The target is a bacterial FeoA domain protein, from a family associated with ferrous iron uptake. The binder is a nanobody, numbered sequentially along its chain.

Target sequence: MSLTDVQGGKRVRFVAVDGGRVLQGRLAALGLVPGAEIQVVQNEGRGPVILSVGSSRMALGRGMADKILVI

Starting nanobody: QVQLQESGGGLVQAGGSLRLSCAASGSTSSIRTTGWYRQAPGKEREFVAAIKDNGRLFYADSVKGRFTISRDNAKNTVYLQMNSLKPEDTAVYYCAVRIKLGGYKIYWGQGTQVTVSS

The predicted pose of the binder on its target:
Amino acid sequence: MSLTDVQGGKRVRFVAVDGGRVLQGRLAALGLVPGAEIQVVQNEGRGPVILSVGSSRMALGRGMADKILVI
Amino acid sequence: QVQLQESGGGLVQAGGSLRLSCAASGSTSSIRTTGWYRQAPGKEREFVAAIKDNGRLFYADSVKGRFTISRDNAKNTVYLQMNSLKPEDTAVYYCAVRIKLGGYKIYWGQGTQVTVSS
């Protein structure tokens, strides 16, 4: 499933991204690498998905969140 | 429950092709994602490719451009077309599905052996 499928309050792990090396590099700089644990802070089904990786919190638009495969 | 049957594995020379199939049966309407993972001897299971219910495709970097995942909804079957095979692709390939059923659950197939000789 992608991040858009994950309810707020759930923890998941990063598996892959539908994107090229530039996107992969930007996600890696934010701590989003294969195996990384992601806390989904907020996902109301519309608007950005709010997540926490390590000590960092970030907002992803739903288009980008749908490109991130998690387990 | 969901049952998965992989097929299509075998022995092939480097540069060759194989097509794996994963046929799903049971409560298939709840499947959100179908994917392929592989495990070589002495290594951890690694992601290969996945197709989401909305049609979005995901590939590991090591297989991009060589492998293609696709789905036939009428047959509840997901395919992995593997081209330009390398000895490093040798592994047991597992089909896995993720379902929406009272929460988050994953079902694994029994695996099919792919062996690529040089």

The site spans the target's N-terminus, the stretch from R11 to G19, Q24, and the C-terminal helix and strand from G63 to I71. All structures and binding effects here are computed, not measured, and may be mistaken. Each mutant is built on the reference, the best design so far, and compared with it.

## F58I and Y104M

Binder F58, in CDR2, rests on target V17, D18 and K67 through L69, while Y104, in CDR3, touches target M1. Which is predicted to bind more tightly, the F58I/Y104M mutant or the reference?

The reference, by far. The mutant has no reliable modelled placement. Losing the broad ring at 58 may be responsible, but the two mutations cannot be separated.

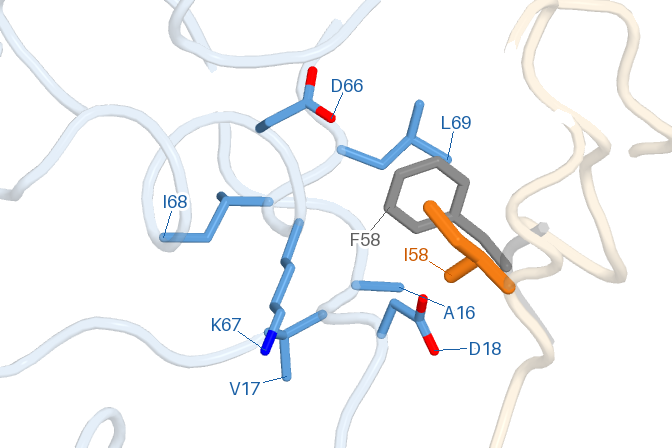
F58I beside target V17, D18 and L69, with the old side chain gray, the new orange and the target blue. Each close-up shows one of several predicted models, with close polar atoms joined by dashes; only those that persist from model to model count as bonds in the text.

## R32Q, T33Y and L57I

Binder R32 forms a salt bridge with target D5, T33 hydrogen-bonds to the target's M1 backbone, and L57 grazes target D18. How does predicted affinity change with R32Q, T33Y and L57I?

It falls steeply, and no dependable complex emerges. Glutamine cannot keep the salt bridge, and tyrosine may crowd the target's N-terminus.

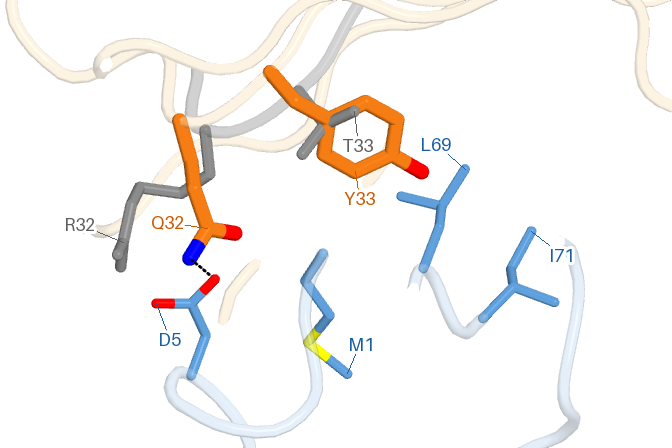
R32Q and T33Y near target M1 and D5.

## R56H and Y104W

Binder R56 makes salt bridges to target D18 and D66, bonds to the D66 backbone and leans on K67. Y104 touches target M1. Might the R56H/Y104W mutant be expected to bind more poorly?

Yes, poorer binding is expected. H56 hydrogen-bonds to target D18 but loses both salt bridges, which probably outweighs W104's added contact with target D5.

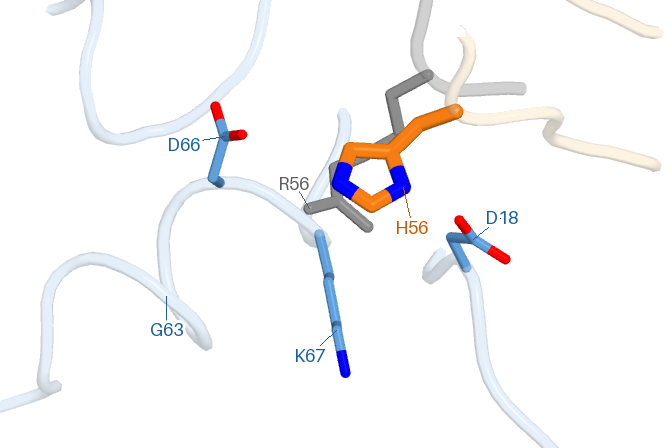
R56H among target D18, D66 and K67.

## I99L, Y104F and I106P

In CDR3, I99 has no lasting contact, Y104 meets target M1, and I106 brushes target I71. Which way does predicted binding move with I99L, Y104F and I106P?

Downward. F104 reaches target M1, V6 and K10, L99 grazes M1, and P106 leaves I71. These contacts do not explain the decline, though proline may distort the loop.

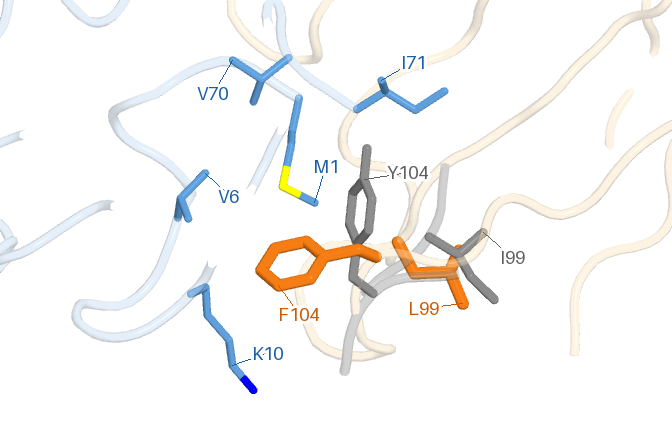
Y104F and I99L near target M1, V6 and K10.

## R98H and K100L

Binder R98 lies against target I71, and K100 makes no consistent contact. Do R98H and K100L weaken predicted binding?

No, they strengthen it, and this mutant becomes the reference. H98 hydrogen-bonds to the target's M1 backbone, and L100 settles against target D5. Either new contact could account for the gain.

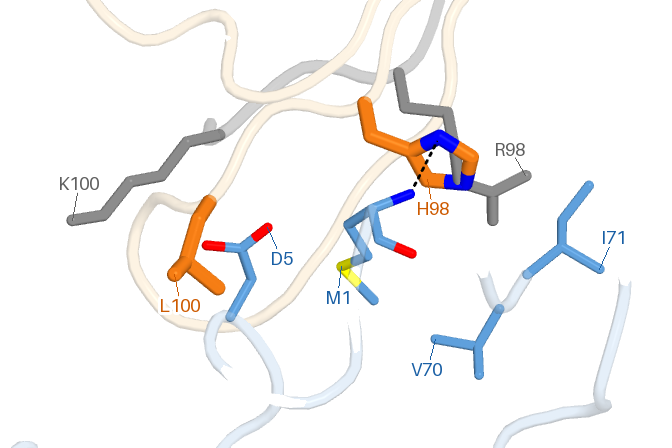
R98H and K100L near target M1, D5 and I71.

## F58R

Binder F58 covers the target patch around V17 and L69. Which should bind more tightly, the F58R mutant or the reference?

The reference is predicted to, by a wide margin, and the mutant finds no convincing position. A charged, flexible side chain probably cannot replace a flat ring on this partly hydrophobic surface.

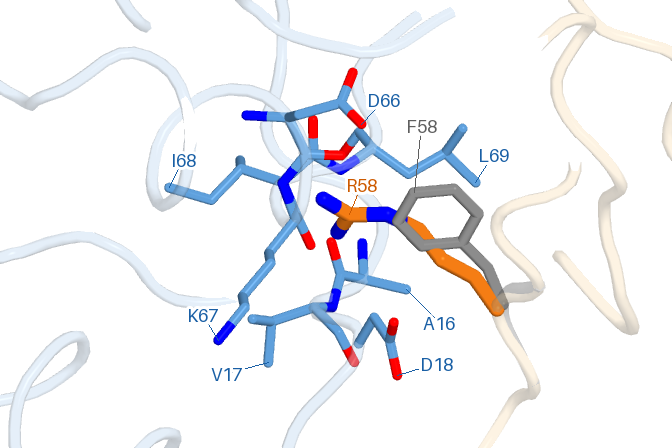
F58R laid onto the earlier design's pose, beside target V17, K67 and L69.

## H98W

Binder H98 hydrogen-bonds to the backbone of target M1. What happens to predicted affinity with H98W?

It falls. W98 presses on target M1 and I71, but the hydrogen bond disappears, as does binder Y37's contact with I71. The larger ring may fit poorly between the target's two chain ends.

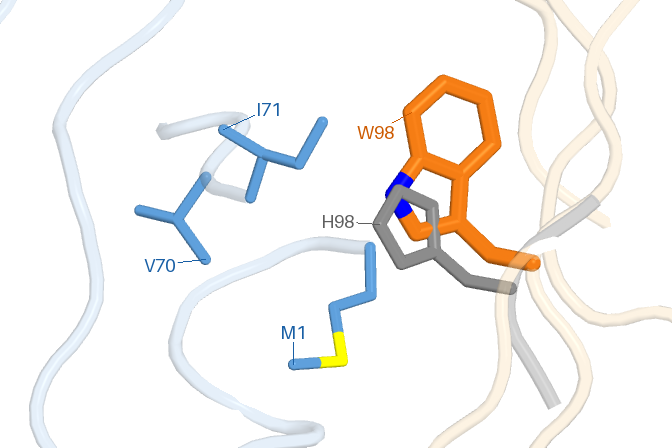
H98W with target M1, V70 and I71.

## R56Y

Binder R56 pairs with target D18 and D66. Might the R56Y mutant be expected to bind more poorly?

Yes, much poorer binding is expected, and its placement is uncertain. Neutral tyrosine cannot make either salt bridge, which is the likely cause.

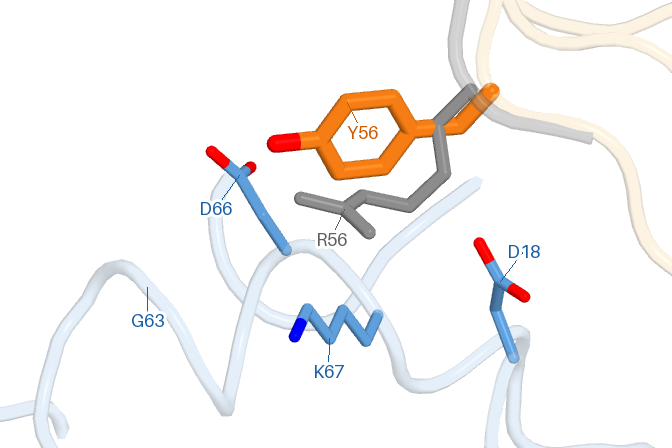
R56Y near target D18 and D66.

## Y104R

Binder Y104 touches only target M1. In which direction does Y104R move predicted binding?

Upward, so Y104R is carried forward. R104 keeps the M1 contact and hydrogen-bonds to the backbone of target R11, while binder L100 now also meets M1. Arginine's long chain and hydrogen-bonding tip plausibly suit this edge of the site.

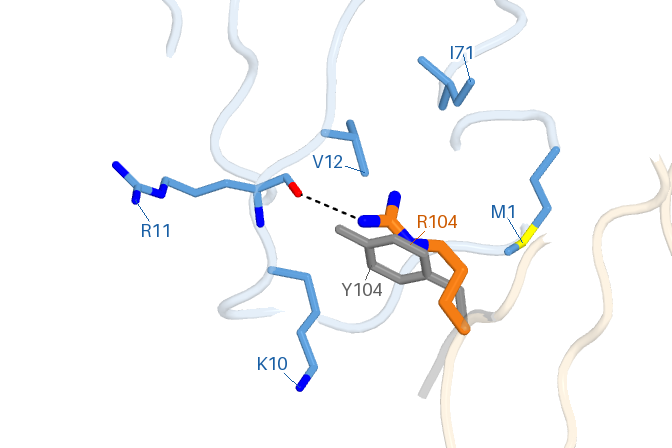
Y104R with target M1 and R11.

## T33Y and I106M

Binder T33 bonds to the target's M1 backbone, and I106 now rests on target I71. Do T33Y and I106M weaken predicted binding?

Yes, severely, leaving no trustworthy pose. T33Y has now appeared in two large losses, suggesting little room at 33, although both included other mutations.

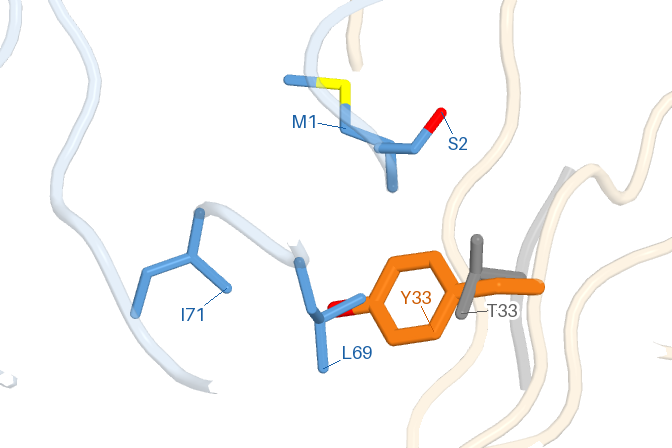
T33Y near target M1, S2 and I71.

## K52D and L100V

Binder K52 forms salt bridges with target D5 and D66, and L100 touches target M1 and D5. Is the K52D/L100V mutant or the reference predicted to bind more tightly?

The reference, by a long way. The mutant cannot be placed with confidence. Putting a negative charge between two aspartates probably turns attraction into repulsion, though L100V may contribute.

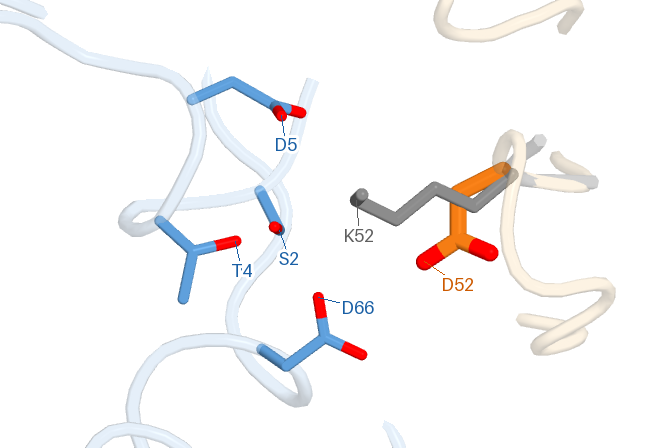
K52D laid onto the earlier design's pose, near target D5 and D66.

## H98L, L100R and R104F

Binder H98, L100 and R104 all touch target M1, and respectively also meet target I71, D5 and the R11 backbone. How does predicted affinity respond to H98L, L100R and R104F?

It drops sharply. L98 keeps only M1, R100 just skims D5, and F104 touches M1 and D5 but loses the R11 bond. These small losses may add up.

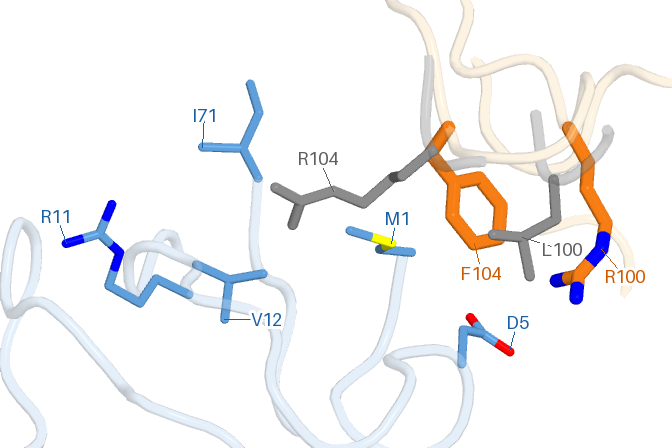
R104F and L100R near target M1, D5 and R11.

## R56W

Binder R56 still bridges target D18 and D66. Should the R56W mutant be expected to bind more poorly?

Yes, far weaker binding is predicted, with no well-defined complex. As with tyrosine, aromatic bulk appears to be no substitute for positive charge here.

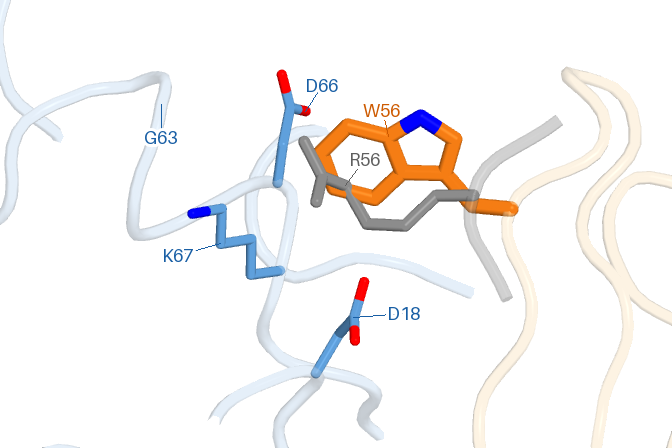
R56W beside target D18, D66 and K67.

## T33Y, K52R and R56K

Binder T33 holds the target's M1 backbone, while K52 and R56 together engage target D5, D18 and D66. Where does predicted binding go with T33Y, K52R and R56K?

Far downward, and the pose becomes unreliable. Both charges are preserved, so their exact geometry may matter, but T33Y alone could also explain the loss.

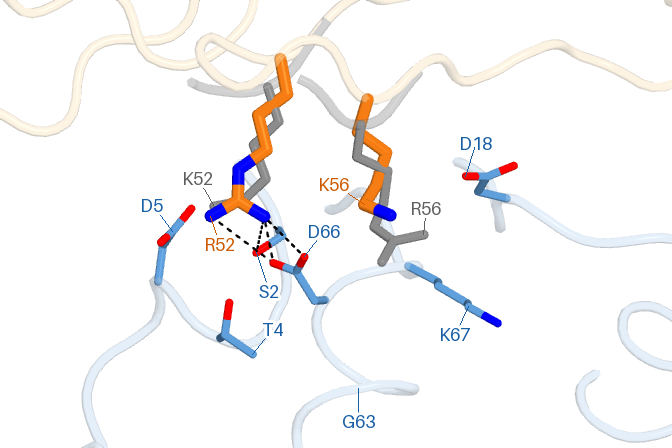
R56K and K52R among target D5, D18 and D66.

## A50L and F58L

Binder A50 and F58 both touch target L69, and F58 also covers V17, D18 and K67. Do A50L and F58L weaken predicted binding?

Yes, greatly, and no credible arrangement is found. Leucine may be too large at 50, or lack the flat face that seems to suit 58.

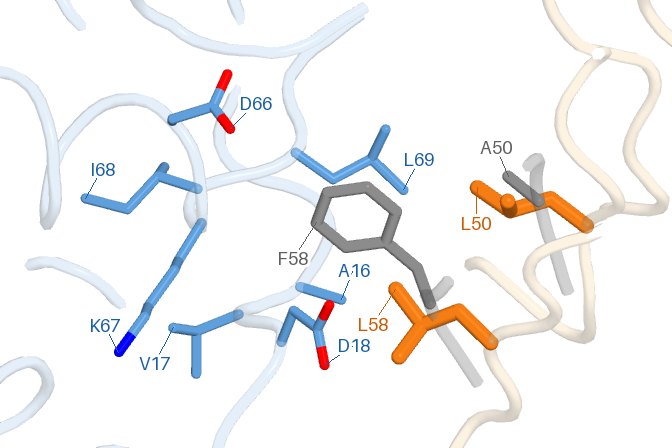
F58L and A50L near target V17 and L69.

## H98Q, I99V and I106T

Binder H98 sits against target M1 and I71, I99 grazes M1, and I106 rests on I71. Which is predicted to bind more tightly, the H98Q/I99V/I106T mutant or the reference?

The mutant, which becomes the new reference. Q98 hydrogen-bonds to the backbones of target M1 and V70, while V99 and T106 make only glancing contacts. An amide linking both chain ends is an attractive explanation, but H98Q is not tested alone.

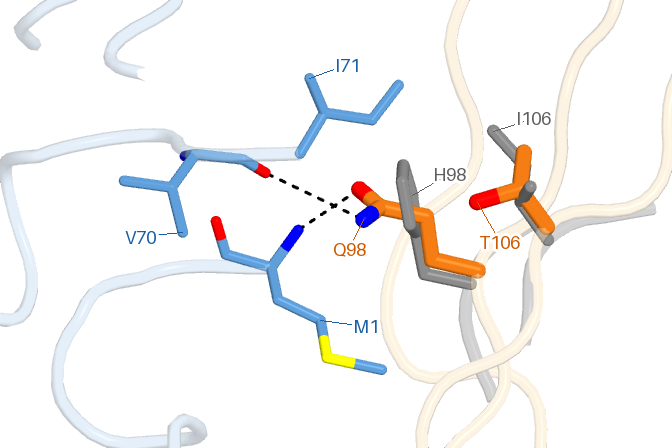
H98Q and I106T with target M1, V70 and I71.

## T28I and K105R

Neither binder T28, in CDR1, nor K105, in CDR3, touches the target consistently. What do T28I and K105R do to predicted affinity?

It holds about steady, and the reference stays. The new side chains also make no lasting contact, which likely explains the similarity.

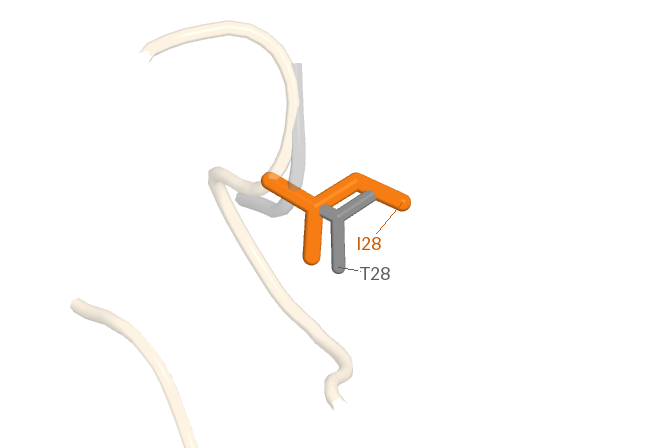
T28I, with no target residue close enough to draw.

## R56Y with the current CDR3

Binder R56 retains its salt bridges to target D18 and D66. With CDR3 now altered further, might R56Y be expected to bind more poorly?

Yes, a large loss is predicted. This time a pose is obtained, but Y56 touches only target D66, and binder D61 loses its hydrogen bond to target Q24. The CDR3 gains apparently cannot compensate for the missing charge.

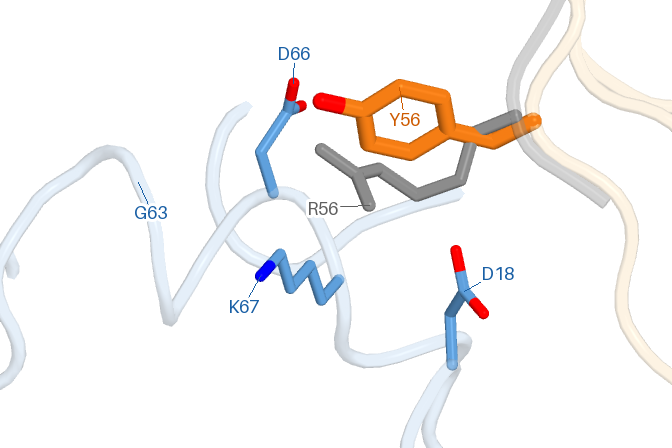
R56Y near target D18, D66 and K67.

## G103E and K105R

Binder G103 and K105 have no persistent target contacts. Which way does predicted binding move with G103E and K105R?

It stays roughly flat, and neither mutation is kept. E103 and R105 remain off the interface, so the added charge probably has no partner.

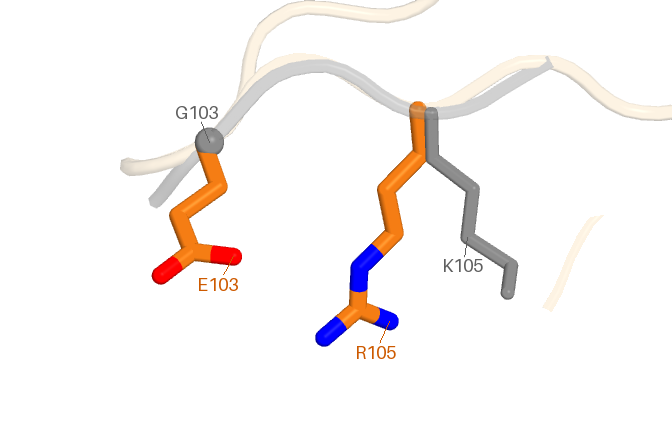
G103E and K105R, with no target residue close enough to draw.

## What this target wants

The best design overall is the H98Q/I99V/I106T mutant, predicted to bind far better than the start, with a confidently modelled interface. Its net mutations, all in CDR3, are R98Q, I99V, K100L, Y104R and I106T.

Final nanobody: QVQLQESGGGLVQAGGSLRLSCAASGSTSSIRTTGWYRQAPGKEREFVAAIKDNGRLFYADSVKGRFTISRDNAKNTVYLQMNSLKPEDTAVYYCAVQVLLGGRKTYWGQGTQVTVSS

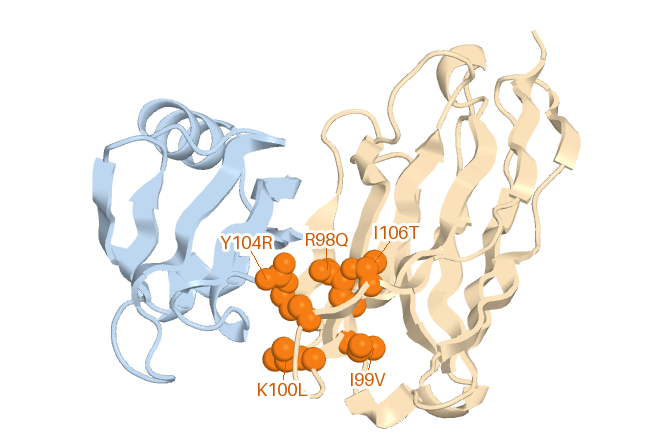
The whole final complex, with the target pale blue, the binder pale orange and the changed side chains as orange spheres.

The predictions favor positive charge facing the target's aspartates: binder R32 at D5, K52 between D5 and D66, and R56 between D18 and D66. They also favor keeping binder F58 over target V17 and L69. Single mutations directly support R56 and F58. Binder F47, against target V15, A16 and L69, and N54, bonded to target D66, also contribute contacts but are untested.

Around target M1, the predictions favor small, polar T33 and a modest hydrogen-bonding side chain at binder 98, with glutamine in the best design. L100 and R104 add packing. Y104R is the only gain traced to one mutation, although its bond to target R11 is absent from the final model.

The predictions argue against aromatics at binder 56, arginine at 58 and tryptophan at 98. Tyrosine at 33, aspartate at 52 and aliphatic residues at 58 also look unfavorable, though they appear only alongside other mutations. The changes tried at 28, 103 and 105, off the interface, offer no predicted benefit.